The target is peptide deformylase from Cyanophyceae.

Target sequence: MENENAKEQNGKTRNILRRGEPLLRQIARPVGPELDARPFQQLIDDLIATAIATNGVGIAAPQVAASERVFVVASRPNARYPQAPHMEPTAMINPVLLDRSDAEVRDWEGCLSLPNCRAQVARAEEIWVEYWDRGGRVQRSHLQGFVARIFQHELDHLNGILFVDHVDVQDCISEAAYQKLLKQQVDNLGMGRRV

Starting binder sequence: SRKQQLKERLKSYLRVGLQQLKRQRKTAKTKRLFKKYAKLKAMLESIDFDDFDFEGDPEDDVMPLYRAVERFWRELRRFLRRRR

Here is the predicted structure of the unmutated complex.
């Protein structure tokens, strides 16, 4: 039992705060020298474990009651996002959006803090970003497509913004309705990447 | 290098604060915070990190800058009235 979890030994899942919790509306504090401390590194491991366990493609620290400017981007195909591109889970500390394309894409989003809610949100198609990796090295990246969408979604969490702030309430559909729509589109087109 | 990493960290740290300040309405208080940001930015840009004497842990030599940026952040968060 404990031995069979060796491949996930570094992180523990954490409870995810739901819409309505006040901490989700706070502006998260920046990370400083505590980056190297074990509690902060454990928070990163827990964020990764929580995203994997919940079939999430990203998660921000405020969603697990830690008001710190860190999130994980963990795009991979899973039951909630069958068309997600694969990447290694990546912690992004003190993330900054440096620039963005004028072009936007509307596409489906969901949030672990708002279960049973999906809506189409307009996000920049391309972004240029800066963040610290978990070792404290500053990284700069050009992100596109779904990964860029995840970054923008998670950055909003650090600023107390939820994806539903960008849409009208009548535009939200249930998770079940979303999954049915996704399955129909895949069946009709023989392929089709929607997320 | 360690020196370049520390410089990039301080620039990034300050940029996070600027991003938050830009989201706020212009008031006398936000103008004061912008002035503090501008001072910190100018200070960071004037420092040649290759000239720093790093006899011990380099972070100890730059901690006054980290603390100055952290004080700026605490003031900004207090102004936003969302802290817990």
């Amino acid at each position: 039992m404990e031995n069979e979890n060796a491949k996930e030994q570094n992180g523990k899942t954490r409870n995810i705060l739901r819409r309505g919790e006040p901490l989700l509306r706070q502006i998260a504090r920046p990370v400083g020298p505590e980056l190297d401390a074990r509690p902060f590194q454990q928070l990163i491991d827990d964020l990764i474990a929580t995203a994997i366990a919940t079939n999430g493609v990203g998660i921000a620290a405020p969603q697990v009651a830690a008001s710190e400017r860190v999130f994980v981007v963990a795009s991979r195909p899973n039951a909630r996002y069958p068309q997600a591109p694969h990447m290694e889970p990546t912690a992004m500390i003190n993330p900054v959006l440096l620039d963005r394309s004028d072009a936007e894409v509307r596409d489906w989003e969901g949030c672990l803090s708002l279960p049973n809610c999906r809506a189409q949100v307009a996000r920049a198609e391309e972004i240029w970003v800066e963040y610290w990796d978990r070792g404290g090295r500053v990284q700069r990246s050009h992100l596109q497509g779904f990964v860029a969408r995840i970054f923008q979604h998670e950055l909003d969490h650090l600023n107390g913004i939820l994806f539903v702030d960008h849409v009208d309430v009548q535009d939200c559909i249930s998770e079940a309705a979303y999954q049915k729509l996704l399955k129909q589109q895949v069946d009709n087109l023989g392929m089709g990447r929607r997320v | 290098s360690r020196k370049q990493q520390l410089k990039e960290r301080l620039k990034s740290y300050l940029r996070v604060g600027l991003q938050q300040l830009k989201r706020q309405r212009k008031t006398a208080k936000t103008k004061r915070l912008f002035k503090k940001y501008a001072k910190l930015k100018a200070m960071l840009e004037s420092i040649d990190f290759d000239d720093f004497d790093f006899e011990g842990d380099p972070e100890d030599d730059v901690m006054p800058l980290y603390r100055a940026v952290e004080r700026f952040w605490r003031e900004l968060r207090r102004f936003l009235r969302r802290r817990r």

All structures here were predicted, and every effect on binding was judged from those models rather than measured.

## Candidate 1

The replacements were E to D at position 8 and R to E at position 9, in the binder's first helix. E8 had formed a salt bridge with target R140 and rested against V138, while R9 had touched target W132 and hydrogen-bonded to the G136 backbone. Predicted affinity fell. No reliable binding arrangement emerged, leaving either replacement a possible cause.

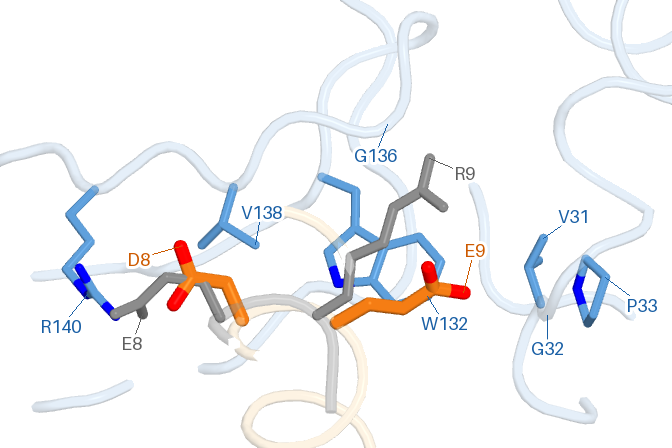
R to E at 9 and E to D at 8, overlaid on the template's pose near target W132, G136 and R140, with old side chains gray, new ones orange and target residues blue. These views use one predicted model apiece and draw its polar contacts as dashes; a bond that most other predictions lack is treated as absent in the text.

## Candidate 2

This candidate combined Q to R at position 20 with R to L at position 82. Binder Q20 had touched target I27 and hydrogen-bonded to N159; R82, in the tail, had no lasting partner. The pair was predicted to weaken binding. Placement became uncertain, perhaps because arginine brought a positive charge near target R69.

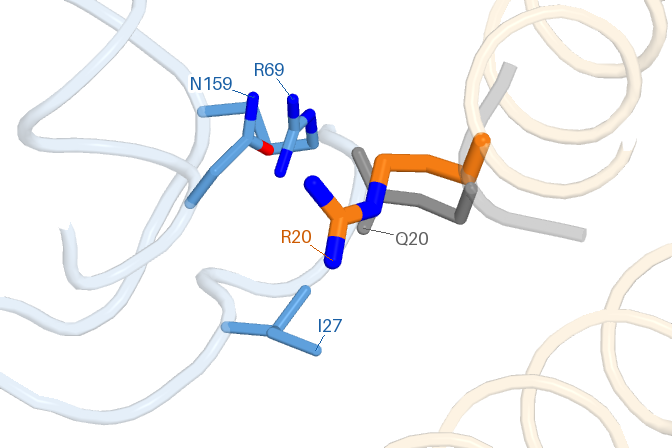
Q to R at 20, with target I27, R69 and N159.

## Candidate 3

Here the replacements were R to P at position 15 and M to W at position 63. Binder R15 had paired with target E130 and leaned on V96 and L98, while M63, in the third helix, had touched target P33. A weaker binder was expected. The complex could not be modelled convincingly. Proline removes the salt bridge and tends to break helices, though tryptophan may also have contributed.

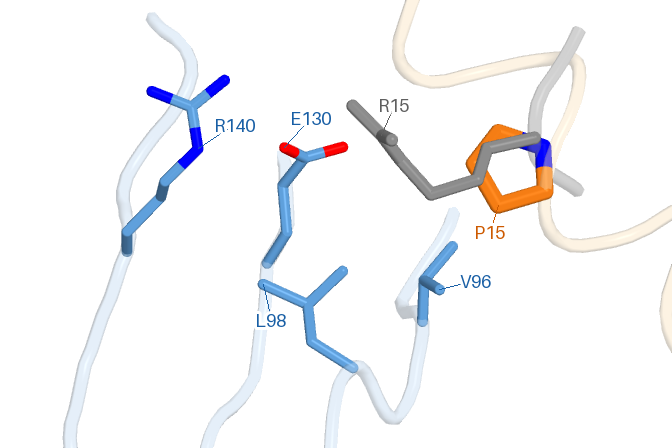
R to P at 15, overlaid on the template's pose near target V96, L98 and E130.

## Candidate 4

R to H at position 9 accompanied M to W at position 63, altering the binder residues that had met target W132 and G136, and P33, respectively. Predicted affinity dropped. With no dependable pose, the effects of the two new rings could not be separated.

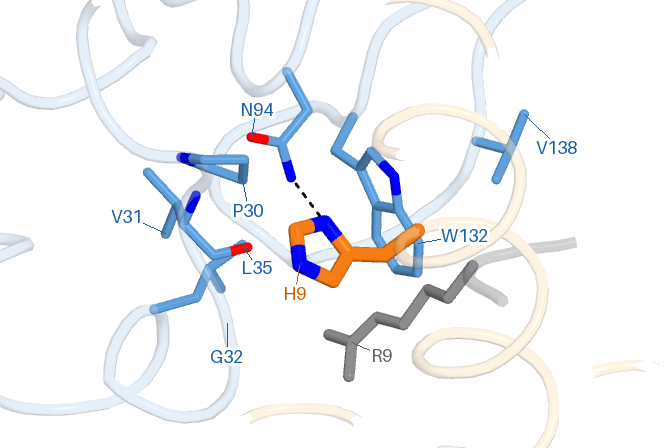
R to H at 9, with target P30, W132 and V138.

## Candidate 5

E to D at position 8 returned, alongside V to K at position 16. Binder E8 had paired with target R140, and V16 had nestled against target R69, N94 and V96. This was predicted to weaken binding. The pose was uncertain; plausibly, lysine's charge was unwelcome beside target R69.

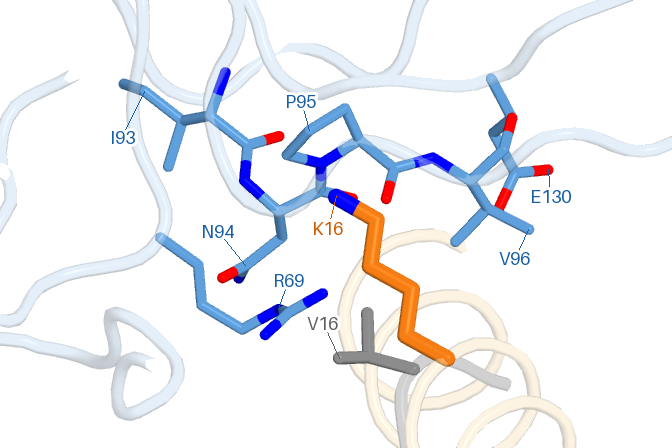
V to K at 16, overlaid on the template's pose near target R69, N94 and V96.

## Candidate 6

The replacements were E to R at position 8 and R to K at position 23. Binder E8 had sat near both target R140 and the like-charged E130, and R23 had rested on target N159. Predicted affinity was essentially unchanged. Binder R8 still touched target V138, while K23 only grazed N159, suggesting that position 8's salt bridge was dispensable.

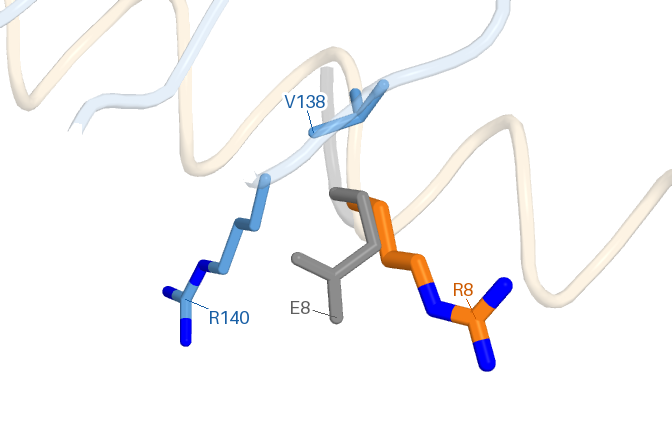
E to R at 8, with target V138 and R140.

## Candidate 7

The sole replacement was S to D at position 12. This serine had hydrogen-bonded to target E130 and W132 while lying against the tryptophan ring. The candidate was expected to be a weaker binder. No convincing pose formed, probably because aspartate put a negative charge beside target E130.

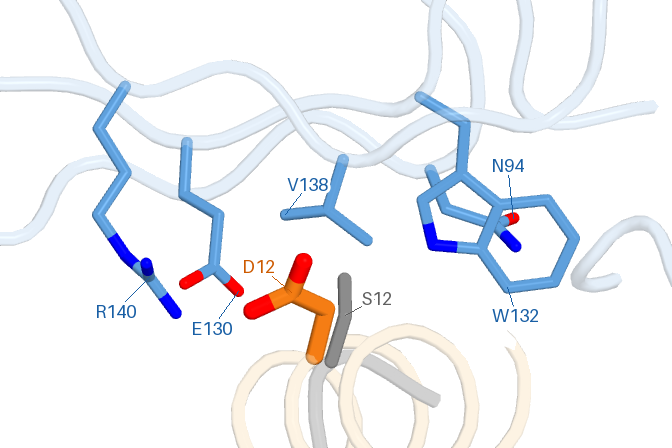
S to D at 12, overlaid on the template's pose near target E130 and W132.

## Candidate 8

Q to V at position 20 came with Y to W at position 66. Binder Q20 had contacted target I27 and N159, whereas Y66, in the third helix, had no consistent partner. The pair was predicted to strengthen binding and became the template.

Binder V20 touched target R69, and W66 still lacked a steady contact. Elsewhere, binder V16 reached target P30, and R77 gained a hydrogen bond to the P30 backbone and a salt bridge with E34. Better seating of both helices may explain the gain, but neither replacement could be credited alone.

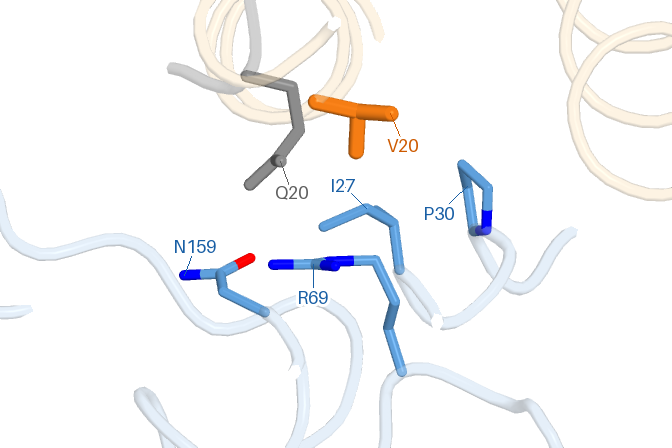
Q to V at 20, with target I27, R69 and N159.

## Candidate 9

V to Q at position 20 was paired with W to Y at position 73. Binder V20 had touched target R69, and W73 had covered target P30. Predicted affinity declined. Binder Q20 recovered its hydrogen bond to target N159 and Y73 still met P30, so that bond apparently could not offset losing valine's packing, shrinking the ring, or both.

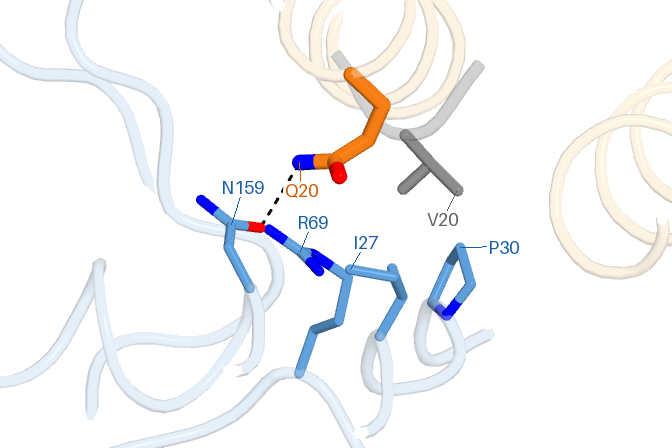
V to Q at 20, with target I27, R69 and N159.

## Candidate 10

Next came S to A at position 12 and R to K at position 84. Binder S12 had hydrogen-bonded to target E130 and W132, and terminal R84 had touched target Q26. The result was expected to be a weaker binder. A12 only brushed serine's partners, K84 grazed target R25, and binder R77 lost its bonds to target P30 and E34. The missing hydroxyl was a likely, though unisolated, cause.

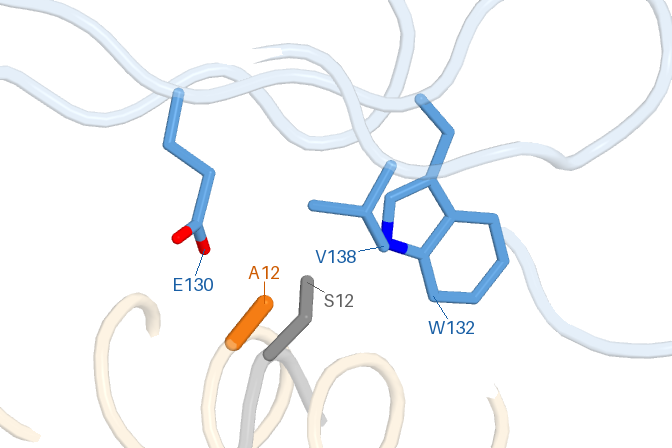
S to A at 12, with target E130 and W132.

## Candidate 11

Q to M at position 5 altered a binder residue that had only skimmed target R137. Predicted affinity held about level. Methionine lightly touched target G136 and R137, and the binder shifted, trading some contacts for others. This position seemed peripheral.

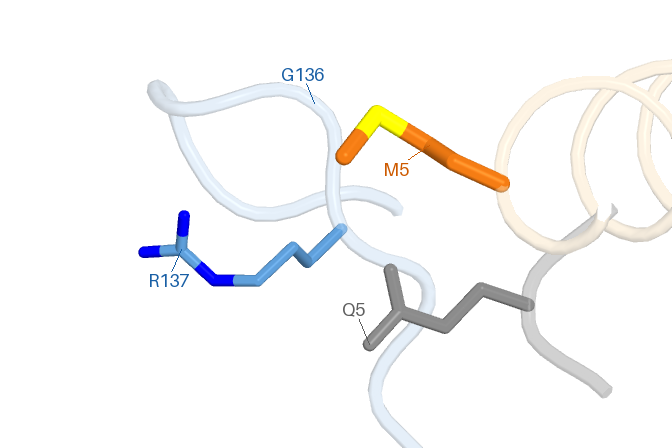
Q to M at 5, with target G136 and R137.

## Candidate 12

Q to R at position 5 joined E to R at position 70. The old residues had made glancing contact with target R137 and P33, respectively. Little change in binding was predicted. Binder R5 lay near the like-charged target R137, and R70 just reached P33; exposure to water may have softened any repulsion.

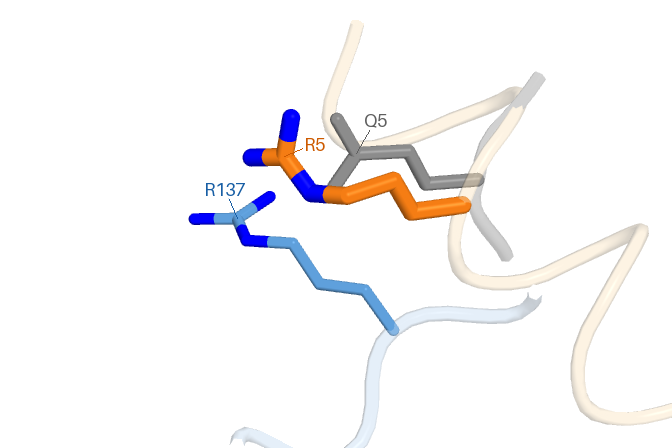
Q to R at 5, with target R137.

## Candidate 13

The replacements were S to W at position 12 and V to Y at position 16. Binder S12 had bonded to target E130 and W132, and V16 had touched target P30 and N94. Predicted affinity fell sharply. No credible pose remained, suggesting that one or both rings crowded the helix away from the target.

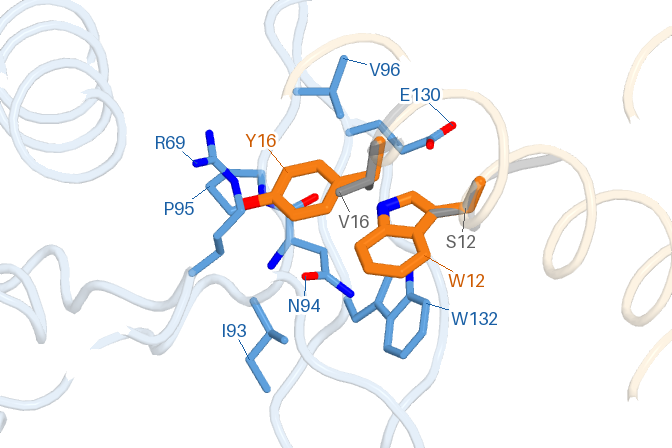
V to Y at 16 and S to W at 12, overlaid on the template's pose near target N94, E130 and W132.

## Candidate 14

S to F at position 12 was tested alone, again replacing the hydrogen-bonding partner of target E130 and W132. It was predicted to weaken binding greatly. The binder had no trustworthy placement. Together with the other variants here, this suggested a tight site suited to a small, uncharged hydroxyl side chain.

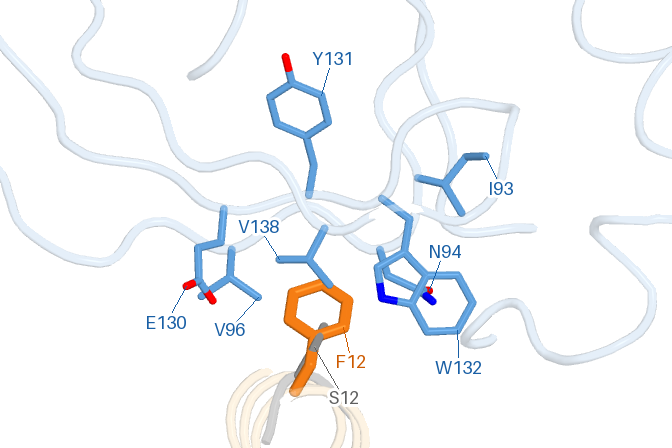
S to F at 12, with target E130, W132 and V138.

## Candidate 15

This candidate carried R to Q at position 9 and Q to S at position 19. Binder R9 had touched target W132 and bonded to the G136 backbone; Q19 had brushed several target residues, including R69 and V96. Predicted affinity rose, and the candidate became the template.

Binder Q9 kept both of arginine's interactions, while S19 just grazed target V96. The pose shifted, bringing binder Y13 against target P30, V16 against R69 and W66 against W132, although V16 left P30 and V20 left R69. Shorter side chains may have allowed a closer fit, but their separate contributions were unknown.

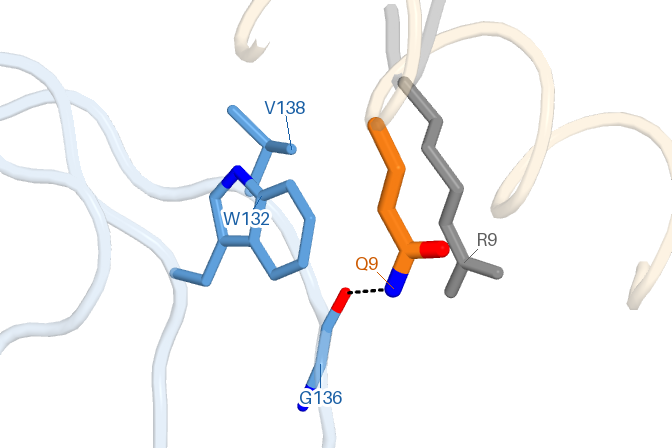
R to Q at 9, with target W132, G136 and V138.

## Candidate 16

V to L at position 16 changed a binder residue that had rested against target R69 and N94. The candidate was expected to be a much stronger binder and became the template.

Leucine kept both contacts and reached target V96. Binder Y13 gained a hydrogen bond to the target V31 backbone, and R77 met target A28. Leucine probably filled the space better than valine, without lysine's charge or tyrosine's rigid bulk, and it also favors helices.

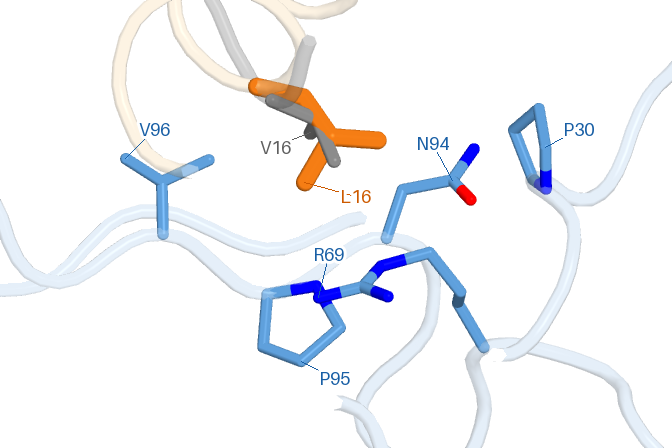
V to L at 16, with target R69, N94 and V96.

## What the predictions favor

Candidate 16 was the best overall, with predicted affinity far above the start. It retained the replacements that gave Q9, L16, S19, V20 and W66.

Final binder sequence: SRKQQLKEQLKSYLRLGLSVLKRQRKTAKTKRLFKKYAKLKAMLESIDFDDFDFEGDPEDDVMPLWRAVERFWRELRRFLRRRR

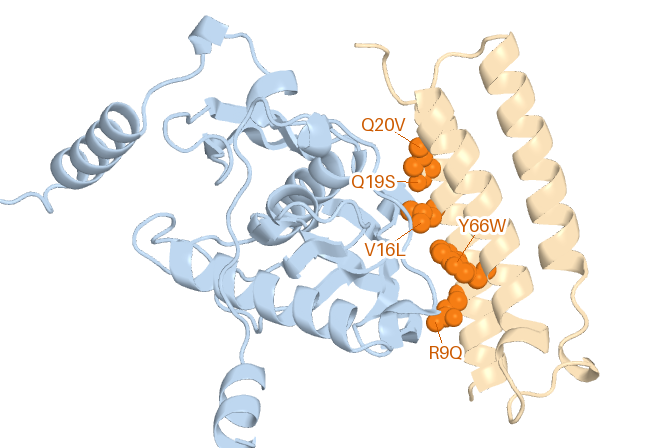
The final complex, with the target pale blue, the binder pale orange and side chains differing from the start as orange spheres.

The predictions favored a first helix anchored by serine at 12, bonding to target E130 and W132, and a medium-sized hydrophobic residue at 16, filling the space by target R69, N94 and V96. Around these, binder Q9 and Y13 touched target W132 and bonded to the target backbone, while R15 paired with target E130.

In the modelled third helix, tryptophans at 66 and 73 covered the target loop around P30, and R77 bonded to target S67 and the I27 backbone. These roles rested mainly on contacts, since none was tested alone. Binder positions 5, 8, 23 and 70 appeared more tolerant.

The predictions argued most firmly against acidic or aromatic residues at 12. Less certainly, because they came in pairs, they disfavored alanine at 12, lysine or tyrosine at 16, proline at 15, glutamate or histidine at 9, aspartate at 8, arginine at 20 and tryptophan at 63.